# Antibody Fv replacements against a DUF739 family protein

Target, a DUF739 family protein from Bacillota: MKTNKLKGKITETKKNYLDCAKALNISTTSFSNKINGKSSFKVEEAVKLSKYLNLSYDEKVDIFLS

Starting Fv, with heavy chain (HC) and light chain (LC) each numbered sequentially: VH: QVQLQESGPGLVKPSETLSLTCTVSGGSSSAGYYLWGWIRQPPGKGLEWIGSILFGEDTDYNPSLKSRVTISVDTSKNQFSLKMNSMTAADTAVYYCARNAGEGGSGLLFVILQAFAYWGQGTLVTVSS VL: QSALTQPPSVSGAPGQRVAISCTGSSANFGGGGRVHWYQQLPRTAPKLLIYGNSKRPSGVPDRFSGSQSGTSASLVITGLQPEDEADYFCQSFDSSLEAIVFGTGTKVTVL

Co-folded model of the target and the binder:
């Protein structure tokens, strides 16, 4: 996962970690660990986050599958 | 083993609605987020994607078919279905249901890439004049 | 509606190498991992052969390989065997349509 590109998308969409944690229905501590690469996003979490940030197909591939 | 089985009428009259069901059986009791698709193949011709549904919520449709297609899920029956209105002879095809691989840590990979690893055997639907 | 273009047929003798092209536009060939290949034996459902441009699912022999460059992808079969006689379809995501598209299909004949 390209952690810095994902963080950049959060900033670009004018969201913060609290907004994203709420959208995924997880704690901000859990989200912080996942966004910093200390734990992995679940499939449902990555899908929900991608939708919340309006990631394109190419952006999803670049961030999550590179 | 995950198994997919298409069911529905093999014969549909012109202008009527096709209704197909894909029943999912086998495998483990809990399913995570999976991509479910409908693909068709006219006899002797290529594959055409009809549409997909992600875990019963997010549908995407082939733009050329979108106006007459609905994909839905019945989680209580472990089924997903296809309805296609206004059938014509051009819609005569084998209809397949399919799912991404999704097992283990590779589930996100296949959901994003939209590669279909599991397929039903297909059901021929003939639209007779 | 656009499809990915494949040659209608290719042929080779047993043991030979054949290659199948899959050609589209920049909308079909963005970031990596986008192209998948399916083998369809006569009167059977498609089987996933290659995913993510070049990756083989478990159980697919290493004589099948895939690659992608520019607006084209390629499936290569080395050591061609009689059981490889089938139809082959590429798949990609078309970013302009926001839709899954398949190739026109290629029949492989083993001479």
């Amino acid at each position: 996962m390209k952690t810095n590109k994902l963080k950049g998308k959060i900033t670009e969409t004018k969201k913060n970690y609290l907004d994203c944690a709420k959208a995924l229905n997880i704690s901000t501590t859990s989200f912080s660990n996942k966004i910093n690469g200390k734990s992995s996003f679940k499939v449902e979490e990555a899908v929900k986050l991608s939708k919340y940030l309006n990631l394109s197909y190419d952006e999803k591939v670049d961030i999550f599958l590179s | 083993q995950v198994q997919l089985q298409e069911s529905g009428p093999g014969l549909v009259k012109p202008s009527e609605t096709l209704s197909l069901t894909c029943t999912v059986s086998g495998g483990s009791s809990s399913a995570g987020y999976y991509l479910w698709g409908w693909i068709r193949q006219p006899p002797g011709k290529g594959l055409e994607w009809i549409g997909s549904i992600l875990f019963g919520e997010d549908t995407d449709y082939n733009p050329s078919l979108k106006s007459r297609v609905t994909i839905s899920v019945d989680t209580s029956k472990n089924q997903f279905s296809l309805k296609m209105n206004s059938m014509t002879a051009a819609d005569t095809a084998v209809y397949y249901c399919a799912r991404n691989a999704g097992e283990g840590g590779s589930g996100l990979l296949f959901v994003i890439l939209q590669a279909f690893a599991y397929w039903g055997q297909g059901t021929l639907v003939t639209v007779s004049s | 509606q656009s499809a990915l273009t494949q040659p209608p047929s290719v042929s080779g003798a047993p043991g030979q190498r054949v290659a199948i092209s899959c050609t589209g536009s920049s909308a079909n060939f963005g970031g990596g991992g986008r192209v998948h290949w399916y083998q369809q034996l006569p009167r059977t459902a498609p089987k996933l052969l290659i995913y993510g441009n070049s990756k083989r699912p478990s159980g697919v022999p290493d004589r099948f390989s895939g690659s992608q460059s520019g607006t084209s992808a390629s499936l290569v079969i080395t050591g061609l065997q009689p059981e490889d006689e089938a139809d082959y379809f590429c798949q990609s995501f078309d970013s302009s349509l926001e839709a899954i598209v398949f190739g026109t299909g290629t029949k492989v004949t083993v001479l």

All structures here were modeled, so every effect on binding is a prediction rather than a measurement.

## LC Gly30 to Asn and LC Arg34 to Tyr

Replacing LC Gly30 with Asn and LC Arg34 with Tyr sharply decreased predicted affinity. These CDR-L1 residues had only grazed target Asp58 and Tyr57, respectively, yet the mutant could not be placed on the target reliably. Losing a flexible glycine or a positive charge may have mattered, but the old contacts did not explain so large a drop.

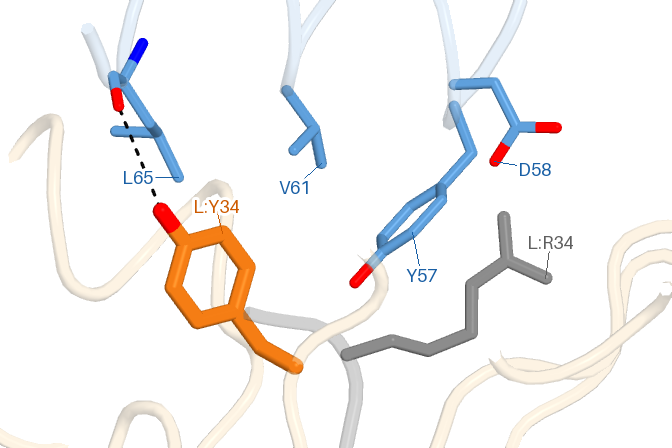
LC Arg34 to Tyr near target Tyr57, Asp58, Val61 and Leu65, with the old side chain gray, the new one orange and the target blue. Each close-up shows one of several predicted models, with close polar atoms joined by dashes; the text follows the consensus of the predictions, so the two can differ.

## HC Gln114 to Phe

With Phe in place of HC Gln114, the mutant ranked about level with the starting design, which remained the running best. In CDR-H3, the ring turned a glancing contact with target Tyr57 into real packing, and HC Leu113 also reached that tyrosine. The extra contact brought no evident benefit.

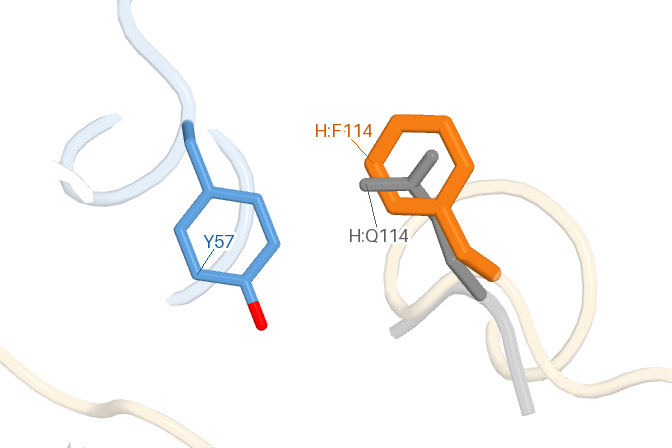
HC Gln114 to Phe beside target Tyr57.

## HC Ile112 to Met

Predicted affinity decreased when HC Ile112 became Met. This CDR-H3 isoleucine had nestled against target Lys60, Val61, Phe64 and Leu65. Methionine reached out to Ala46 and Val47 but gave up Val61, suggesting that a compact, branched side chain fitted better than a long, flexible one.

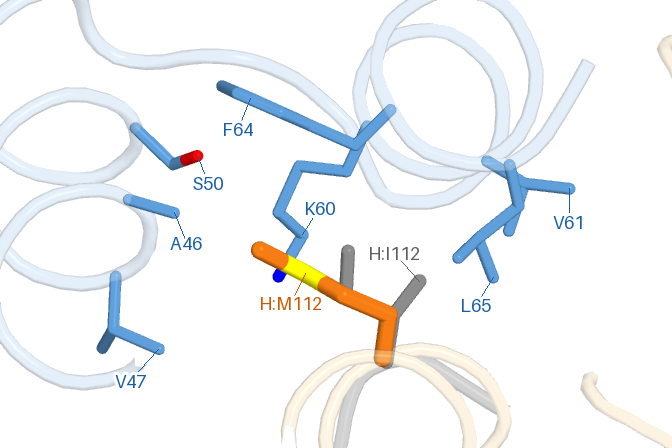
HC Ile112 to Met among target Ala46, Val47, Lys60, Val61, Phe64 and Leu65.

## HC Leu109 to Phe

Changing HC Leu109 to Phe left predicted affinity essentially unchanged, and the replacement was not kept. Either side chain lay against target Leu65, in a loop near the C-terminus. This CDR-H3 position apparently had room for a ring but offered it no new partner.

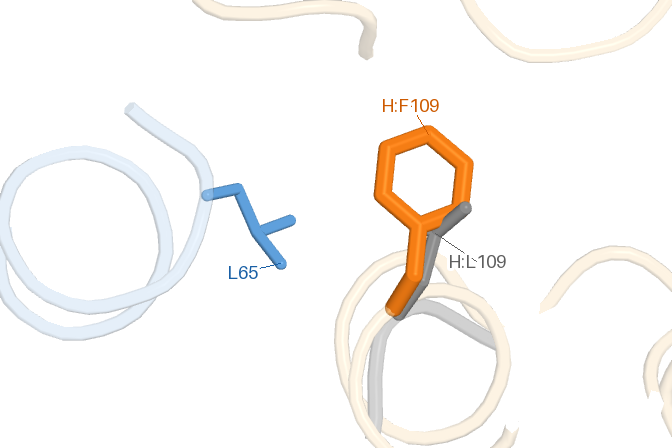
HC Leu109 to Phe next to target Leu65.

## HC Ile112 to Leu and LC Gly31 to Ser

The mutant combining HC Ile112 to Leu with LC Gly31 to Ser ranked worse than the running best. Leucine held on to target Lys60, Phe64 and Leu65 but, like methionine, lost Val61. In CDR-L1, glycine had skimmed target Asp58, and serine added only faint contacts with Val61 and Asp62. The lost packing was a plausible cause, though this pair could not establish it.

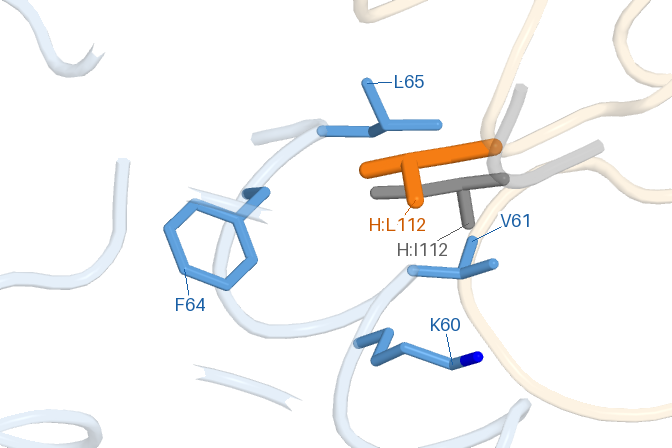
HC Ile112 to Leu among target Lys60, Val61, Phe64 and Leu65.

## HC Asp58 to Ile and HC Gly107 to Met

Replacing HC Asp58 with Ile and HC Gly107 with Met increased predicted affinity, and both entered the running best. In CDR-H2, isoleucine surrendered the aspartate's salt bridge to target Lys51 and only brushed that lysine and Val47. In CDR-H3, methionine covered target Val43, which glycine had hardly reached. The added hydrophobic burial may have outweighed the lost ion pair, but neither replacement was tested alone.

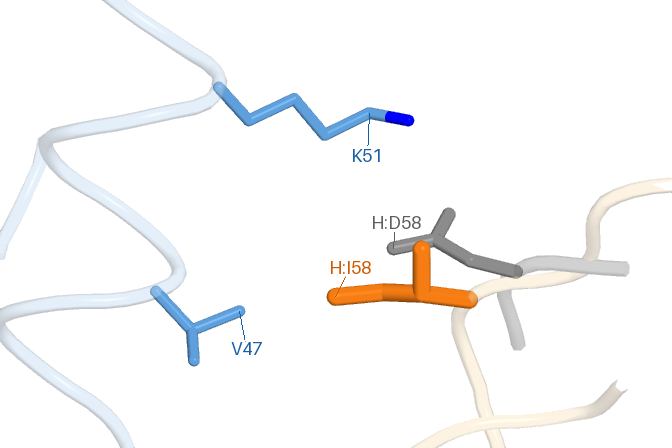
HC Asp58 to Ile near target Val47 and Lys51.

## HC Val111 to His and HC Leu113 to Phe

Together, HC Val111 to His and HC Leu113 to Phe made the design rank far worse. The valine had sat at the edge of target Val43 and Val47, and the leucine against Leu65. The mutant yielded no dependable model of the complex. Bulky rings on both sides of HC Ile112 may have crowded CDR-H3, and histidine also brought polarity to a nonpolar patch.

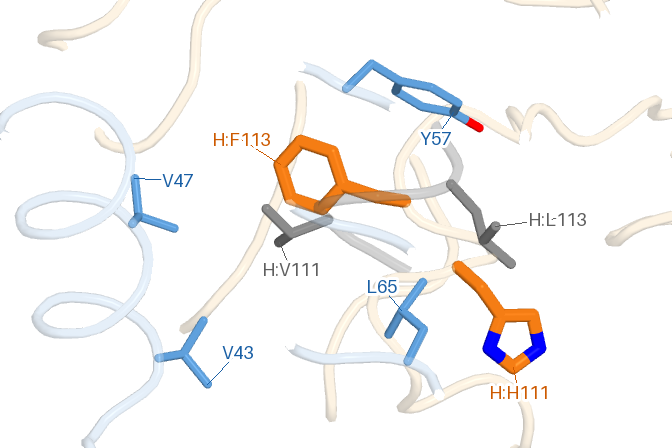
HC Val111 to His and HC Leu113 to Phe, overlaid on the earlier pose, with target Val43, Val47, Tyr57 and Leu65.

## HC Ile112 to Leu

Made alone on the updated running best, HC Ile112 to Leu caused a large decrease in predicted affinity. Once again target Val61 was lost while Lys60, Phe64 and Leu65 stayed in contact. Leucine and isoleucine are isomers, so shape was the likely issue: branching close to the backbone seemed to suit this site.

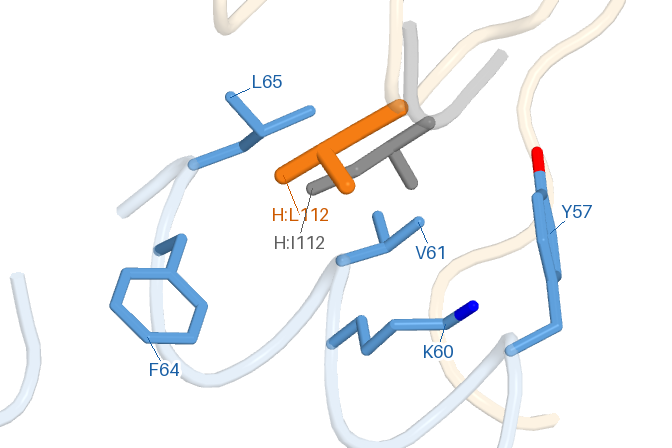
HC Ile112 to Leu with target Tyr57, Lys60, Val61, Phe64 and Leu65.

## HC Leu113 to Asp

Putting Asp in place of HC Leu113 decreased predicted affinity steeply. Leucine had rested on target Leu65, whereas aspartate found no lasting partner, and the Fv shifted. HC Leu108 came off target Val43, and HC Ile112 off Val61 and Phe64.

In the new pose, HC Glu57 and HC Asp60 formed salt bridges with target Lys48 and Lys51, respectively, and HC Ile58 met Lys48. These gains apparently could not repay the cost of a charge beside the hydrophobic patch.

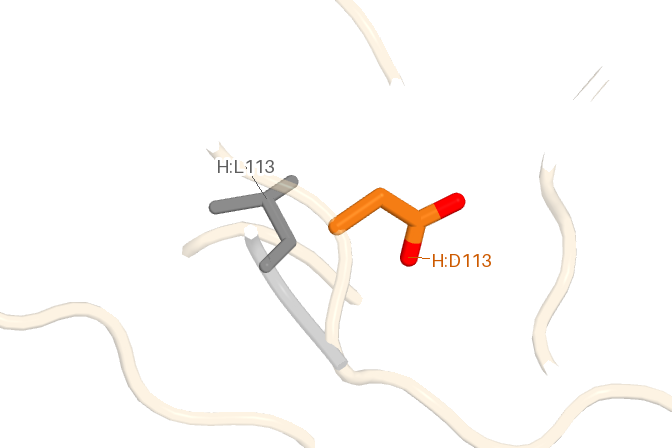
HC Leu113 to Asp, with the old binder overlaid on the new pose and no target residue near enough to draw.

## HC Leu54 to Tyr

The HC Leu54 to Tyr mutant ranked better and became the running best. This CDR-H2 position contacted target Val47 both before and after. The new contacts arose elsewhere, between HC Ile58 and target Lys48 and between HC Val111 and target Val43. The larger ring may have helped seat both loops against that helix.

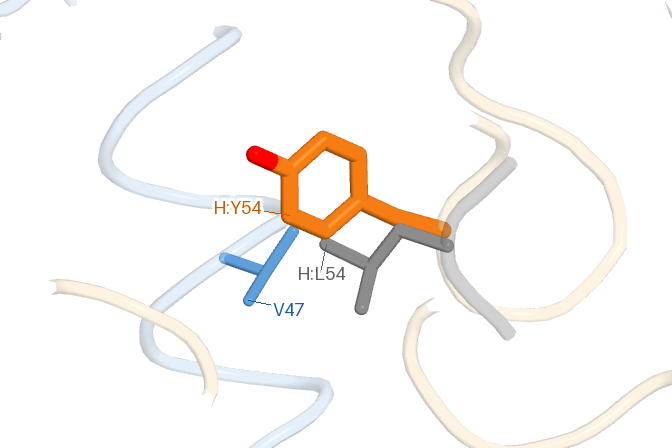
HC Leu54 to Tyr beside target Val47.

## HC Glu57 to Lys and HC Leu108 to Ala

Predicted affinity decreased greatly with HC Glu57 changed to Lys and HC Leu108 to Ala. The CDR-H2 glutamate had lightly touched target Lys48, while lysine, now of like charge, made no stable contact. In CDR-H3, alanine still met target Val43 but offered much less nonpolar surface than leucine. Repulsion, poorer burial or both could have been responsible.

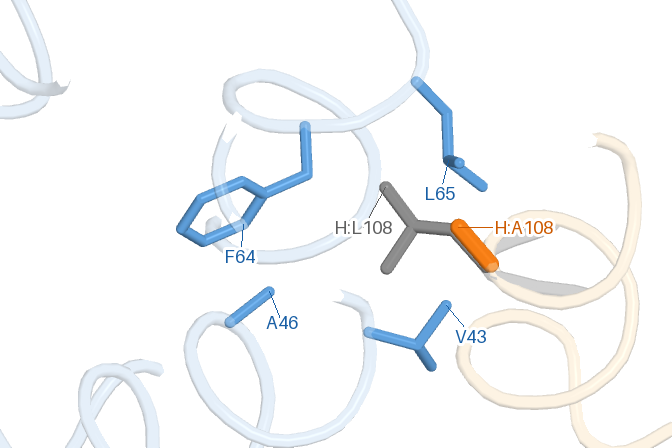
HC Leu108 to Ala near target Val43, Ala46, Phe64 and Leu65.

## HC Met107 to Glu

Exchanging HC Met107 for Glu produced a mutant that ranked far worse. Methionine had lain across target Val43, and glutamate scarcely reached it. A carboxylate is costly to bury against valine, and the neighboring target Glu44 may also have disfavored it. The result supported a nonpolar role for this position.

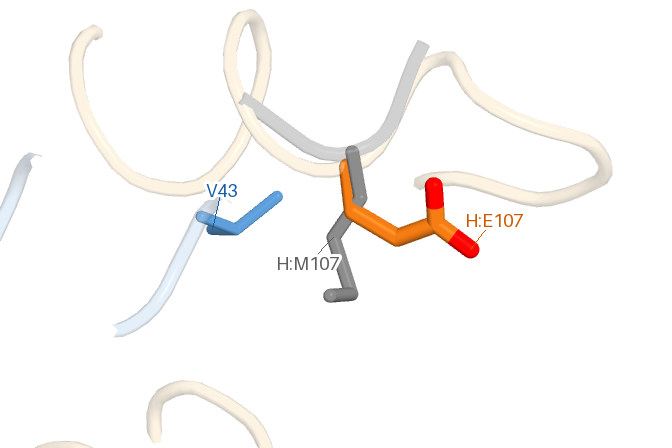
HC Met107 to Glu next to target Val43.

## LC Phe93 to Leu and LC Ser95 to Tyr

The CDR-L3 replacements LC Phe93 to Leu and LC Ser95 to Tyr made little difference to predicted affinity and were not carried forward. Leucine preserved the contact with target Tyr57. The new tyrosine leaned on target Tyr57 and Asp58, where serine had only grazed Asp58. HC Asp60 also gained packing and a hydrogen bond with target Tyr57, and LC Glu98 met target Ser56. These additions may have been worth little, or offset by losing the phenylalanine ring.

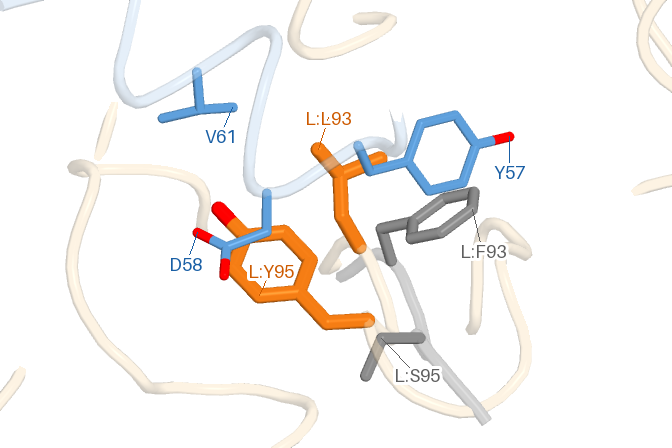
LC Ser95 to Tyr and LC Phe93 to Leu near target Tyr57, Asp58 and Val61.

## HC Phe55 to Tyr

Converting HC Phe55 to Tyr decreased predicted affinity. The CDR-H2 phenylalanine had spanned target Val43, Glu44 and Val47, but tyrosine held no consistent contact. HC Val111 also lost target Val43, and HC Ile112 lost Val61. HC Tyr54 gained target Glu44 and HC Leu108 gained Ala46 and Phe64, evidently without compensating. The site probably lacked room or a polar partner for the hydroxyl.

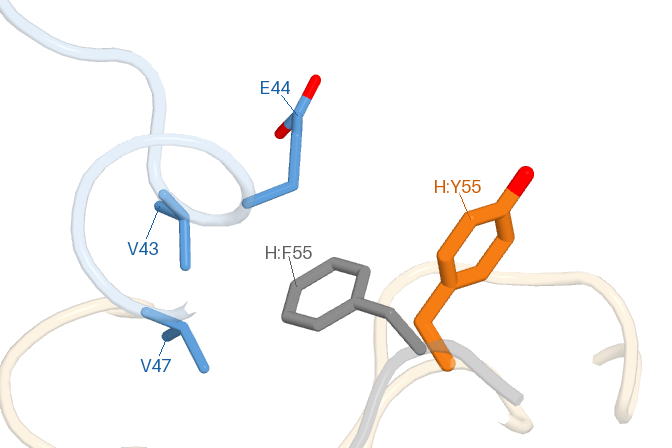
HC Phe55 to Tyr beside target Val43, Glu44 and Val47.

## HC Leu109 to Met and LC Gly33 to Ile

With HC Leu109 replaced by Met and LC Gly33 by Ile, predicted affinity increased, and both joined the running best. Methionine maintained the contact with target Leu65. In CDR-L1, isoleucine pressed against target Tyr57, where glycine had only skirted Tyr57 and Asp58. LC Arg34 gained a backbone hydrogen bond to target Tyr57, and HC Leu108 reached target Ala46 and Phe64. Better seating of CDR-L1 was a plausible explanation, though the replacements were not separated.

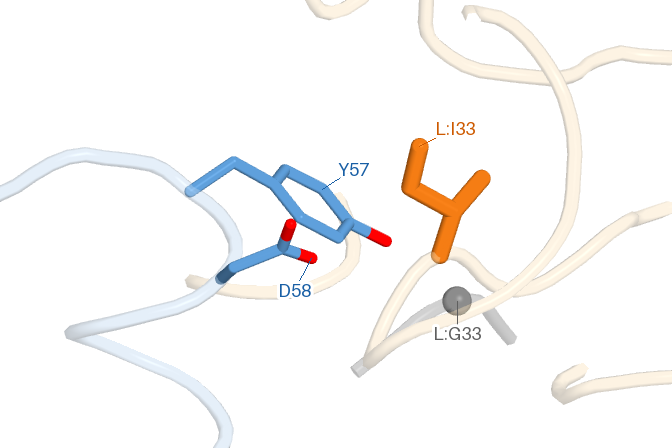
LC Gly33 to Ile near target Tyr57 and Asp58.

## The final design

The best design overall carried HC Tyr54, HC Ile58, HC Met107, HC Met109 and LC Ile33. It ranked far better than the start, with a confidently modeled interface.

Final Fv: VH: QVQLQESGPGLVKPSETLSLTCTVSGGSSSAGYYLWGWIRQPPGKGLEWIGSIYFGEITDYNPSLKSRVTISVDTSKNQFSLKMNSMTAADTAVYYCARNAGEGGSMLMFVILQAFAYWGQGTLVTVSS VL: QSALTQPPSVSGAPGQRVAISCTGSSANFGGGIRVHWYQQLPRTAPKLLIYGNSKRPSGVPDRFSGSQSGTSASLVITGLQPEDEADYFCQSFDSSLEAIVFGTGTKVTVL

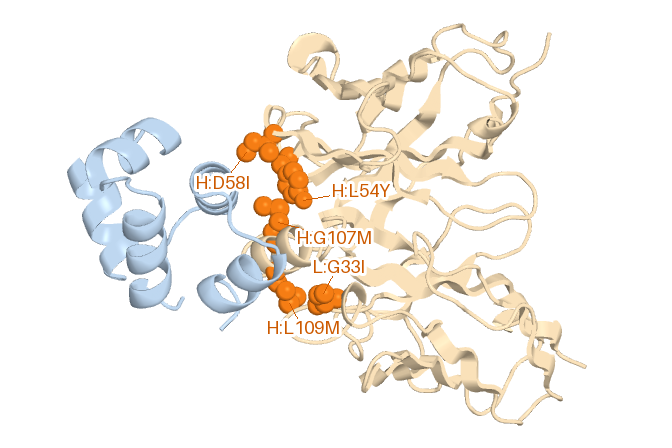
The final complex, with the target pale blue, the Fv pale orange and side chains differing from the start as orange spheres.

## What the target wanted from a binder

The predictions favored nonpolar CDR-H3 side chains over the target's largely helical hydrophobic patch. HC Ile112 was preferred over Leu or Met against target Lys60, Val61, Phe64 and Leu65. HC Met107, Leu108 and Val111 covered target Val43, while HC Leu113 and Met109 covered Leu65, with position 109 tolerating varied hydrophobic shapes.

In CDR-H2, the models favored aromatic rings at target Val47: Tyr at HC 54, but Phe at HC 55. Beside them, HC Ile58 lay along target Val47, Lys48 and Lys51, and HC Glu57 formed a salt bridge with Lys48 despite the nearby target Glu44. On the light chain, LC Ile33 and Phe93 contacted target Tyr57, with backbone hydrogen bonds from LC Arg34 to Tyr57 and LC Gly32 to target Asp58.

The predictions argued against acidic residues at HC 107 or 113, a hydroxyl at HC 55 and reshaping HC 112. Extra contacts around target Tyr57 did not reliably help. Overall, they favored closely fitted hydrophobic packing, even where that meant giving up a salt bridge.